Student: What does the starting design look like, and how does it sit?

Tutor: It is a nanobody against a DUF736 domain-containing protein from an unclassified Bosea, possibly just one domain of it. Structures and binding effects here are computed rather than measured, and may be mistaken.

Student: These are the sequences, each numbered sequentially rather than by an antibody scheme.

Target: MIDIGSFQQSGDGYVGTLTTLSTTAELTFEPFERQSDKAPDFRILHAGREVGGAWRRQSKAGVAFLSVAIQDPSFPCPVRAALFQPRTPKSKSWPLVWDRSGTRD

Starting nanobody: EVQLVESGGGLVQPGGSLRLSCTASGMISNIYLMGWYRQAPGNQRELAATINSGGDALYADSVKGRFTISRDKNTVYLQMNSLKPEDTAVYYCHLLRMGRGAYLKDYWGQGTQVTVSS

Backbone model:
Amino acid sequence: MIDIGSFQQSGDGYVGTLTTLSTTAELTFEPFERQSDKAPDFRILHAGREVGGAWRRQSKAGVAFLSVAIQDPSFPCPVRAALFQPRTPKSKSWPLVWDRSGTRD
Amino acid sequence: EVQLVESGGGLVQPGGSLRLSCTASGMISNIYLMGWYRQAPGNQRELAATINSGGDALYADSVKGRFTISRDKNTVYLQMNSLKPEDTAVYYCHLLRMGRGAYLKDYWGQGTQVTVSS
Repeated sequence: MIDIGSFQQSGDGYVGTLTTLSTTAELTFEPFERQSDKAPDFRILHAGREVGGAWRRQSKAGVAFLSVAIQDPSFPCPVRAALFQPRTPKSKSWPLVWDRSGTRD
Repeated sequence: EVQLVESGGGLVQPGGSLRLSCTASGMISNIYLMGWYRQAPGNQRELAATINSGGDALYADSVKGRFTISRDKNTVYLQMNSLKPEDTAVYYCHLLRMGRGAYLKDYWGQGTQVTVSS
């Protein structure tokens, strides 16, 4: 697992930075009024343009996270990542985490 | 496949201590959380303690100050002090792994019995 971003809560959403070897982009997770069961709970914006979505998820044990998908023409495929809760009680950083290995369940 | 093996349960008097351990084996990558849940007869399984990959712990209110969770690589420990009859339960090791597509998957041990009685 690799951190590819750091976000802070901002209102009912999140603001932060996607950081990869070739990309640094400020992203906003904006709450989204869902129109269907498959619609995201957040739309993800870059410079006011929608680049992805995020869905509220829970593990079977009830551990909450966001499932994140980000698309851009420069990506060979959509980036799939998870936004996790802060690692420490004092941290305000919500890490965006990516699975480099592609490990199967 | 991930396998979890617990040990350290048993019978102890009130006020006593036990130390549980759980070792994960198999394809162990991308571990997000390890922890302990417990289930008394007739009740739902409930959280006792978790520890994240950064070493930060979260405890149920009922065990705060008495239980300490720690982790060394693929092994998680639960030090249980000042045990009470209410702590009597089957204790399950829990591992949460980030799988493909950035989803979390739960893995559970078979459980180890802890009995606190005089």

Tutor: The binder's CDR3 lies across the target's strands, including Val63 and Phe65, and reaches its tail, Asp99 to Asp105. CDR1 meets the target's Met1 and Phe84, CDR2 its loop around Arg87, and the framework its Ala61. Each variant swaps residues in the incumbent, the best binder so far.

Student: What does Gly99 to Leu do? This CDR3 glycine only grazes the target's Asp99, Thr103 and Asp105.

Tutor: Predicted binding is much stronger, so this becomes the incumbent. Leucine rests against the target's Thr103 and Asp105, and the binder's Asn30 gains a hydrogen bond to Thr103. The added side chain probably fills space and steadies the tail.

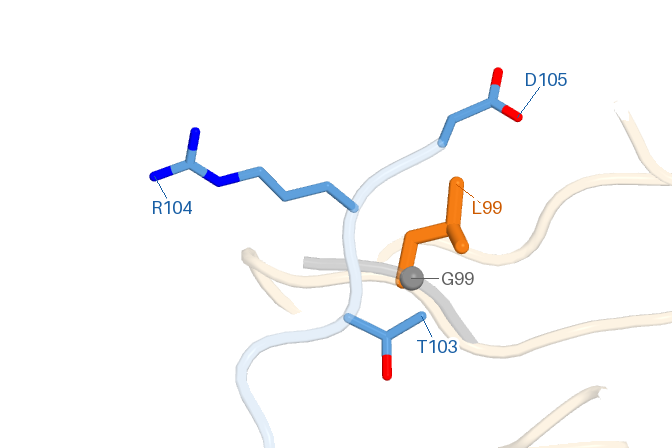
Gly99 to Leu near the target's Thr103, Arg104 and Asp105, with the old side chain gray, the new one orange and target residues blue. In every panel, a dashed line is a polar contact in that particular model; a bond that most other predictions lack is treated as absent in the text.

Student: And Tyr32 to Met, in CDR1? The tyrosine leans on the target's Phe84.

Tutor: The calculation favors it, and it is carried forward. Methionine reaches the target's Met1 and Val97 as well as Phe84, while the binder's Leu33 and Leu96 also settle against Phe84. A flexible chain may fit this hydrophobic patch better than a rigid ring.

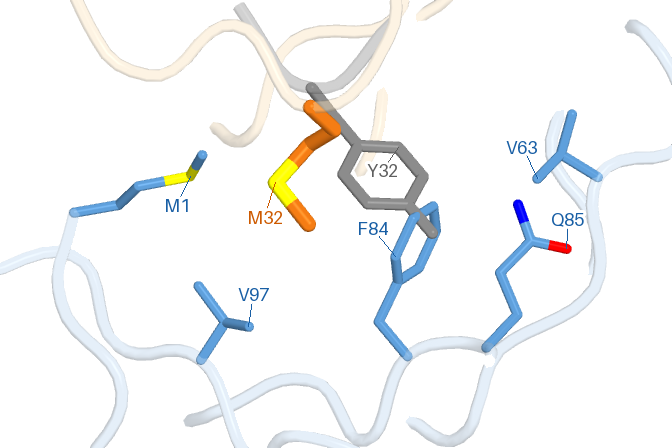
Tyr32 to Met beside the target's Met1, Phe84 and Val97.

Student: What about Asn52 to Arg, Ser53 to Tyr and Arg97 to Lys together? Asn52 touches the target's Arg87 and hydrogen-bonds to its backbone; Ser53 skims its Met1 and Arg87, and Arg97 its tail.

Tutor: The modelled interaction gets much weaker. Arg52 and Tyr53 still hydrogen-bond to the target's Pro86–Arg87 loop, but Lys97 finds no lasting partner and other tail contacts disappear. Positive charge beside the target's Arg87 may hurt, though no swap can be singled out.

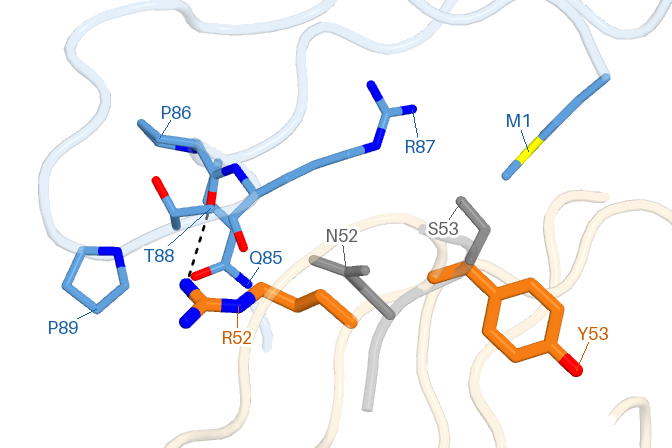
Asn52 to Arg and Ser53 to Tyr by the target's Gln85, Pro86 and Arg87.

Student: How does Leu104 to Asp fare? In CDR3, the leucine lies against the target's Phe65 and Phe84.

Tutor: It is predicted to be very damaging, and no reliable binding arrangement emerges. Burying a charge against aromatic rings probably costs water contacts that nothing replaces.

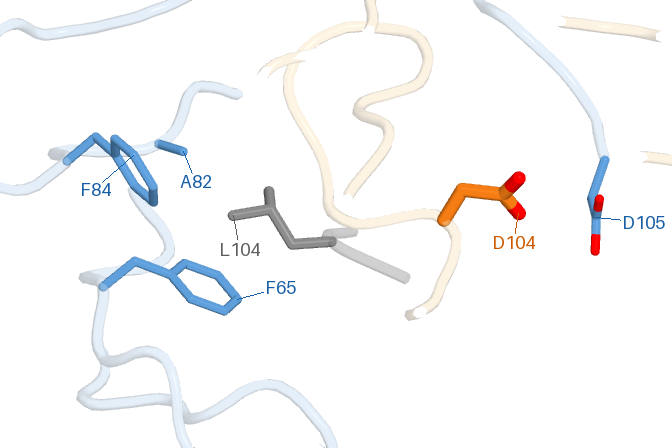
Leu104 to Asp, overlaid on the earlier pose, with the target's Phe65 and Phe84.

Student: What if Leu99, which touches the target's Asp105, goes to Gln?

Tutor: That variant is predicted to bind more weakly. Glutamine merely brushes the target's Asp99, and the binder's Asn30 and Arg100 lose their hydrogen bonds to Thr103. Leucine's nonpolar bulk seems to hold this polar tail better.

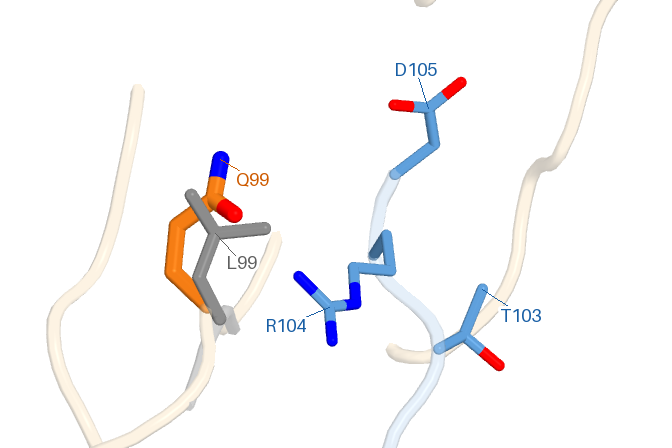
Leu99 to Gln near the target's Thr103 and Asp105.

Student: And Leu104 to Ser, again facing the target's Phe65 and Phe84?

Tutor: The calculation strongly disfavors it and cannot place the binder with confidence. Serine is uncharged, so this site apparently needs hydrophobic bulk as well as neutrality.

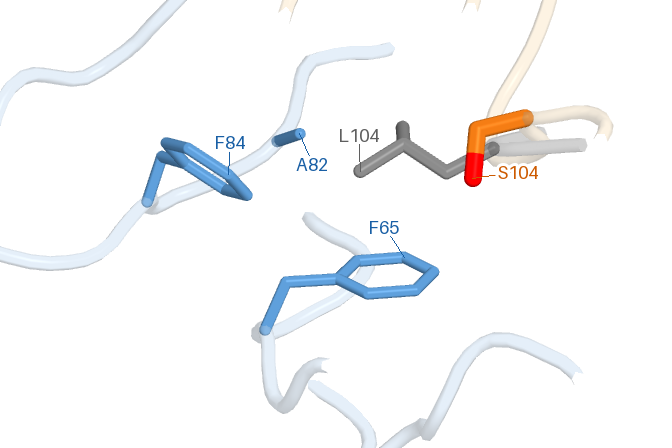
Leu104 to Ser, overlaid on the earlier pose, with the target's Phe65 and Phe84.

Student: Suppose Ile31 goes to Arg, Arg97 to Val and Leu104 to Pro. The first two lightly touch the target's Met1 and tail, respectively; Leu104 meets the phenylalanines.

Tutor: Predicted binding is far weaker, with no dependable pose. Proline could bend CDR3 and leave the rings uncovered, but the other swaps may contribute.

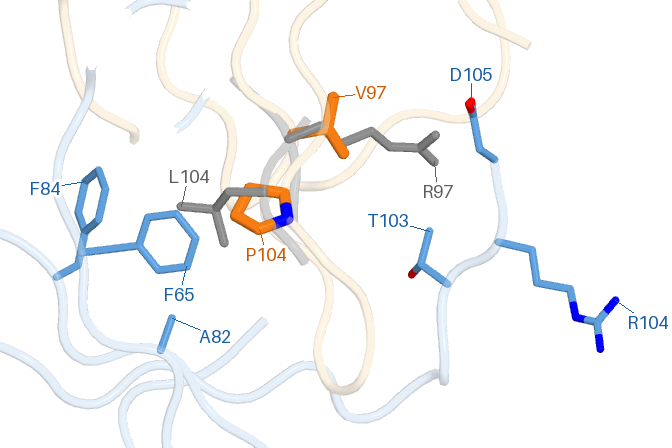
Leu104 to Pro and Arg97 to Val, overlaid on the earlier pose, near the target's Phe65, Phe84 and Asp105.

Student: What about Leu96 to Gln? This CDR3 leucine contacts the target's Val63 and Phe84.

Tutor: It is predicted to bind much more weakly, and its placement becomes uncertain. Glutamine is similar in size, but its amide probably lacks hydrogen-bond partners on that greasy surface.

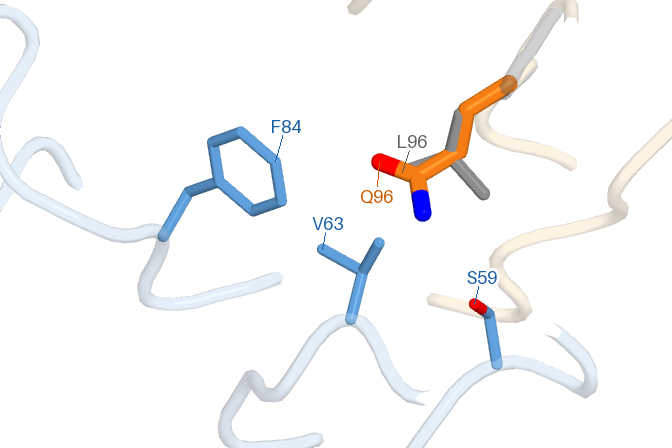
Leu96 to Gln, overlaid on the earlier pose, with the target's Val63 and Phe84.

Student: How about Ser29 to Tyr, Gly101 to Asn and Leu104 to Met? Ser29 grazes the target's Thr103, Gly101 its Arg80, and Leu104 covers its Phe65 and Phe84.

Tutor: The set is predicted to be advantageous and becomes the incumbent. Met104 keeps both rings covered, Asn101 still hardly reaches Arg80, and Tyr29 has no stable contact. Elsewhere, the binder's Tyr37 hydrogen-bonds to the target's Ala61 backbone, and Asn52 trades its bond to the Arg87 backbone for one to Gln85. The binder may sit better overall, but no single swap can take the credit.

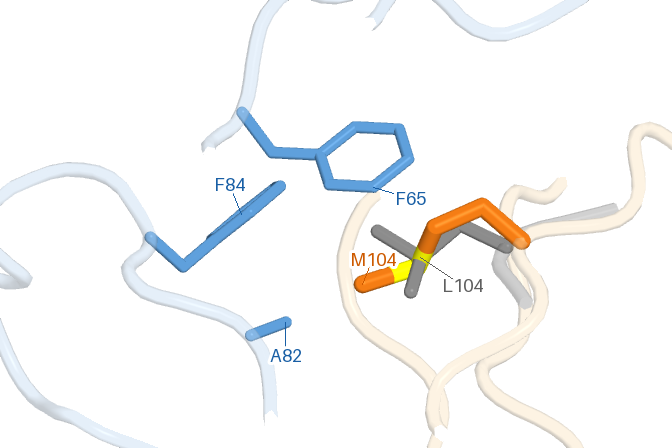
Leu104 to Met beside the target's Phe65, Ala82 and Phe84.

Student: And Ala102 to Gln? In CDR3, the alanine nestles against the target's Ala81 and Ala82.

Tutor: The modelled interaction gets weaker. Glutamine keeps those contacts and adds the target's Arg80, yet the binder's Tyr37 loses Ala61 and Asn52 loses Gln85. The longer chain may nudge the binder out of position.

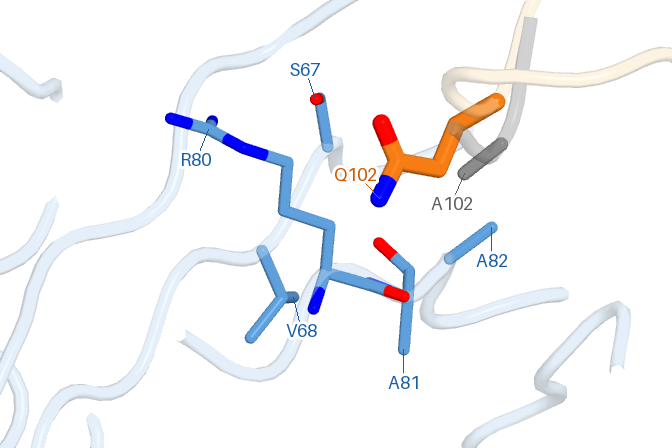
Ala102 to Gln by the target's Arg80, Ala81 and Ala82.

Student: What if Met32 returns to Tyr, Asn101 to Gly and Met104 to Leu? Met32 touches the target's Met1 and Phe84, Asn101 skims Arg80, and Met104 meets both phenylalanines.

Tutor: This is heavily disfavored by the calculation. Leu104 still covers both rings and Gly101's backbone hydrogen-bonds to Arg80, but Tyr32 misses Met1, and the binder's Leu33 loses the target's Val63 and Phe84. Disturbed CDR1 packing is a plausible cause, though this variant cannot isolate it.

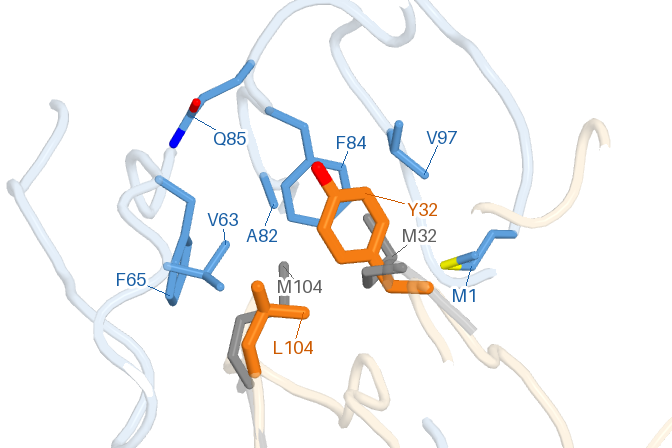
Met32 to Tyr and Met104 to Leu around the target's Met1, Phe65 and Phe84.

Student: What about Asn30 to Ser, Asn52 to Tyr and Gly54 to Tyr? Asn30 hydrogen-bonds to the target's Met1 backbone, Asp99 and Thr103. Asn52 bonds to its Gln85 and Pro86 backbone and touches Arg87; Gly54 brushes Arg87 and Thr88.

Tutor: Predicted binding is much weaker. Ser30 retains only the Asp99 bond, and both tyrosines lie against Arg87, with position 52's hydrogen bonds gone. Ring packing apparently fails to repay the lost polar contacts, though the swaps are not separated.

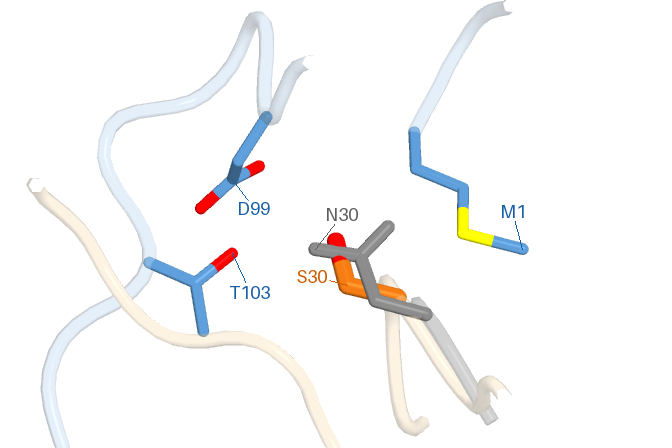
Asn30 to Ser among the target's Met1, Asp99 and Thr103.

Student: And Met32 to Tyr alone, where methionine contacts the target's Met1 and Phe84?

Tutor: The modelled interaction weakens sharply. Tyrosine touches both residues, but the binder's Leu33 loses Phe84, and Tyr37 and Asn52 lose their bonds to the target's Ala61 and Gln85. The ring probably displaces its neighbours, and it could account for much of the triple reversal's loss.

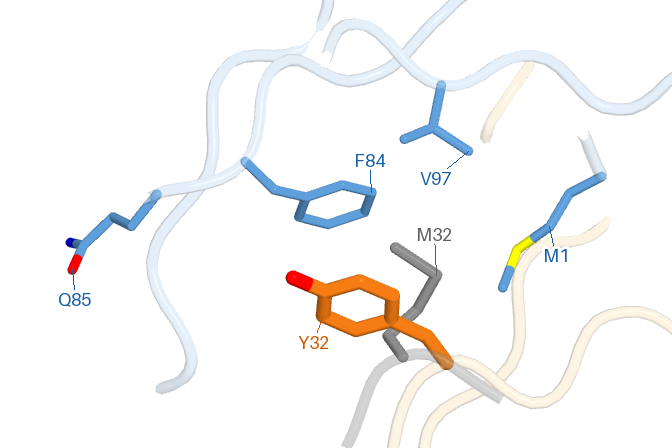
Met32 to Tyr beside the target's Met1, Phe84 and Val97.

Student: How do Leu33 to Asp, Leu96 to Ile and Tyr107 to Phe fare? Both leucines sit on the target's Val63 and Phe84, while Tyr107 touches and hydrogen-bonds to its Asp105.

Tutor: Together they are predicted to be severely damaging, leaving no trustworthy pose. Charge on the hydrophobic patch is a likely culprit, but isoleucine's different branching and the missing hydroxyl could matter too.

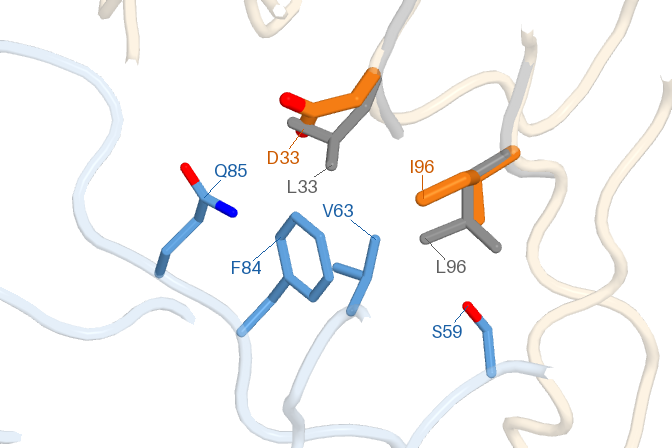
Leu33 to Asp and Leu96 to Ile, overlaid on the earlier pose, with the target's Val63 and Phe84.

Student: Consider Arg100 to Trp, Ala102 to Glu and Met104 to Val. The binder's Arg100 runs along the target's Gly102, Thr103 and Arg104, its backbone bonding to Asp99 and Thr103. Ala102 meets the target's alanines, and Met104 its phenylalanines.

Tutor: That variant is predicted to bind far more weakly, and no convincing complex appears. Tryptophan and glutamate may crowd their sites, and valine may be too short; their effects cannot be untangled.

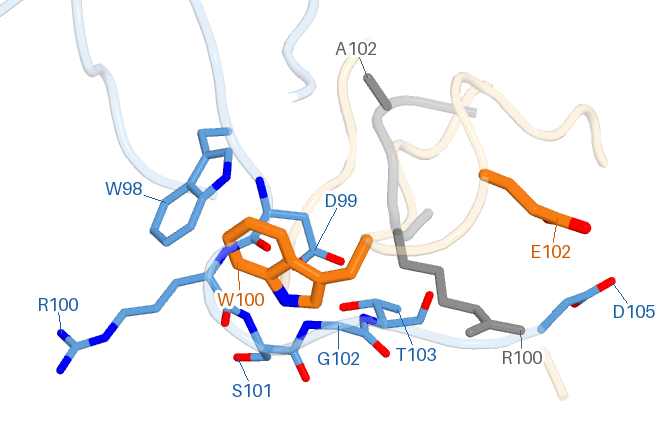
Arg100 to Trp and Ala102 to Glu, overlaid on the earlier pose, near the target's Trp98, Asp99 and Thr103.

Student: And Arg100 to Val alone? Besides those tail contacts, the arginine's charge lies near the target's Arg104.

Tutor: It is predicted to be tolerated, with essentially no change, so the incumbent stays. Valine preserves the packing and backbone hydrogen bonds, and removing the like charge brings no evident gain. The backbone seems to do most of the work.

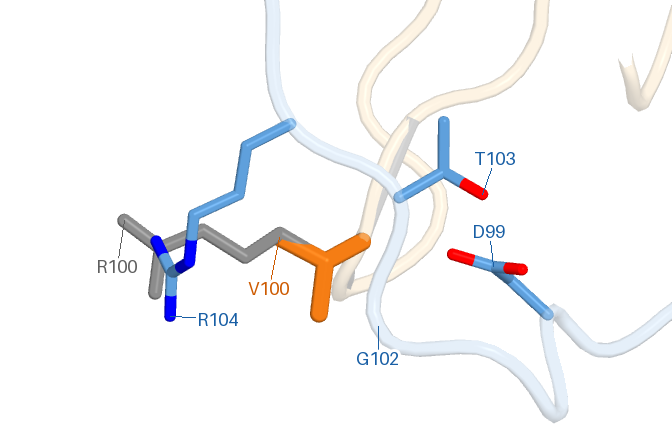
Arg100 to Val along the target's Asp99, Gly102, Thr103 and Arg104.

Student: What about Leu33 to Ile, Gly54 to Lys and Leu99 to Phe? Leu33 contacts the target's Val63 and Phe84, Gly54 grazes Arg87 and Thr88, and Leu99 touches Asp105.

Tutor: The calculation strongly disfavors them, and the binder's position is unresolved. Altered hydrophobic shapes or lysine near the target's Arg87 might be responsible, but there are no reliable contacts to decide.

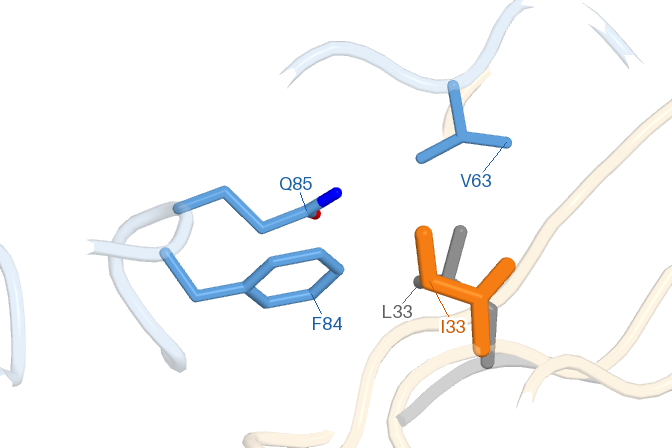
Leu33 to Ile, overlaid on the earlier pose, with the target's Val63 and Phe84.

Student: Which design comes out best?

Tutor: The one carrying Gly99 to Leu, Tyr32 to Met, Ser29 to Tyr, Gly101 to Asn and Leu104 to Met. Its predicted binding is far stronger than the starting design's, and its interface is modelled with confidence.

Final nanobody: EVQLVESGGGLVQPGGSLRLSCTASGMIYNIMLMGWYRQAPGNQRELAATINSGGDALYADSVKGRFTISRDKNTVYLQMNSLKPEDTAVYYCHLLRMLRNAYMKDYWGQGTQVTVSS

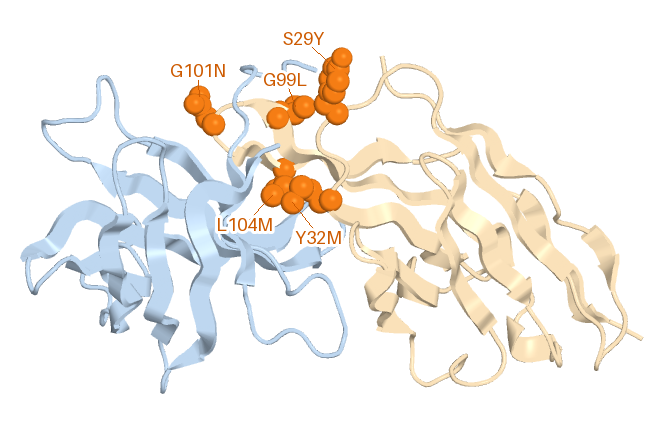
The whole final complex, with the target pale blue, the binder pale orange and side chains that differ from the start as orange spheres.

Student: So what does this target want from a binder?

Tutor: The predictions favor nonpolar side chains over the target's Met1, Val63, Phe65 and Phe84: on the binder, methionine at 32, leucine at 33 and 96, and methionine or leucine at 104. They also favor leucine at 99 against the target's tail and a small alanine at 102, while position 100 accepts arginine or valine with its backbone bonds intact.

Around that core, the best model has hydrogen bonds from the binder's Asn30, Tyr37, Asn52, Asp106 and Tyr107, although none is tested alone. The predictions argue against polar or charged residues at 96 and 104, tyrosine at 32, glutamine at 99 or 102 and, less certainly, bulky additions to CDR2.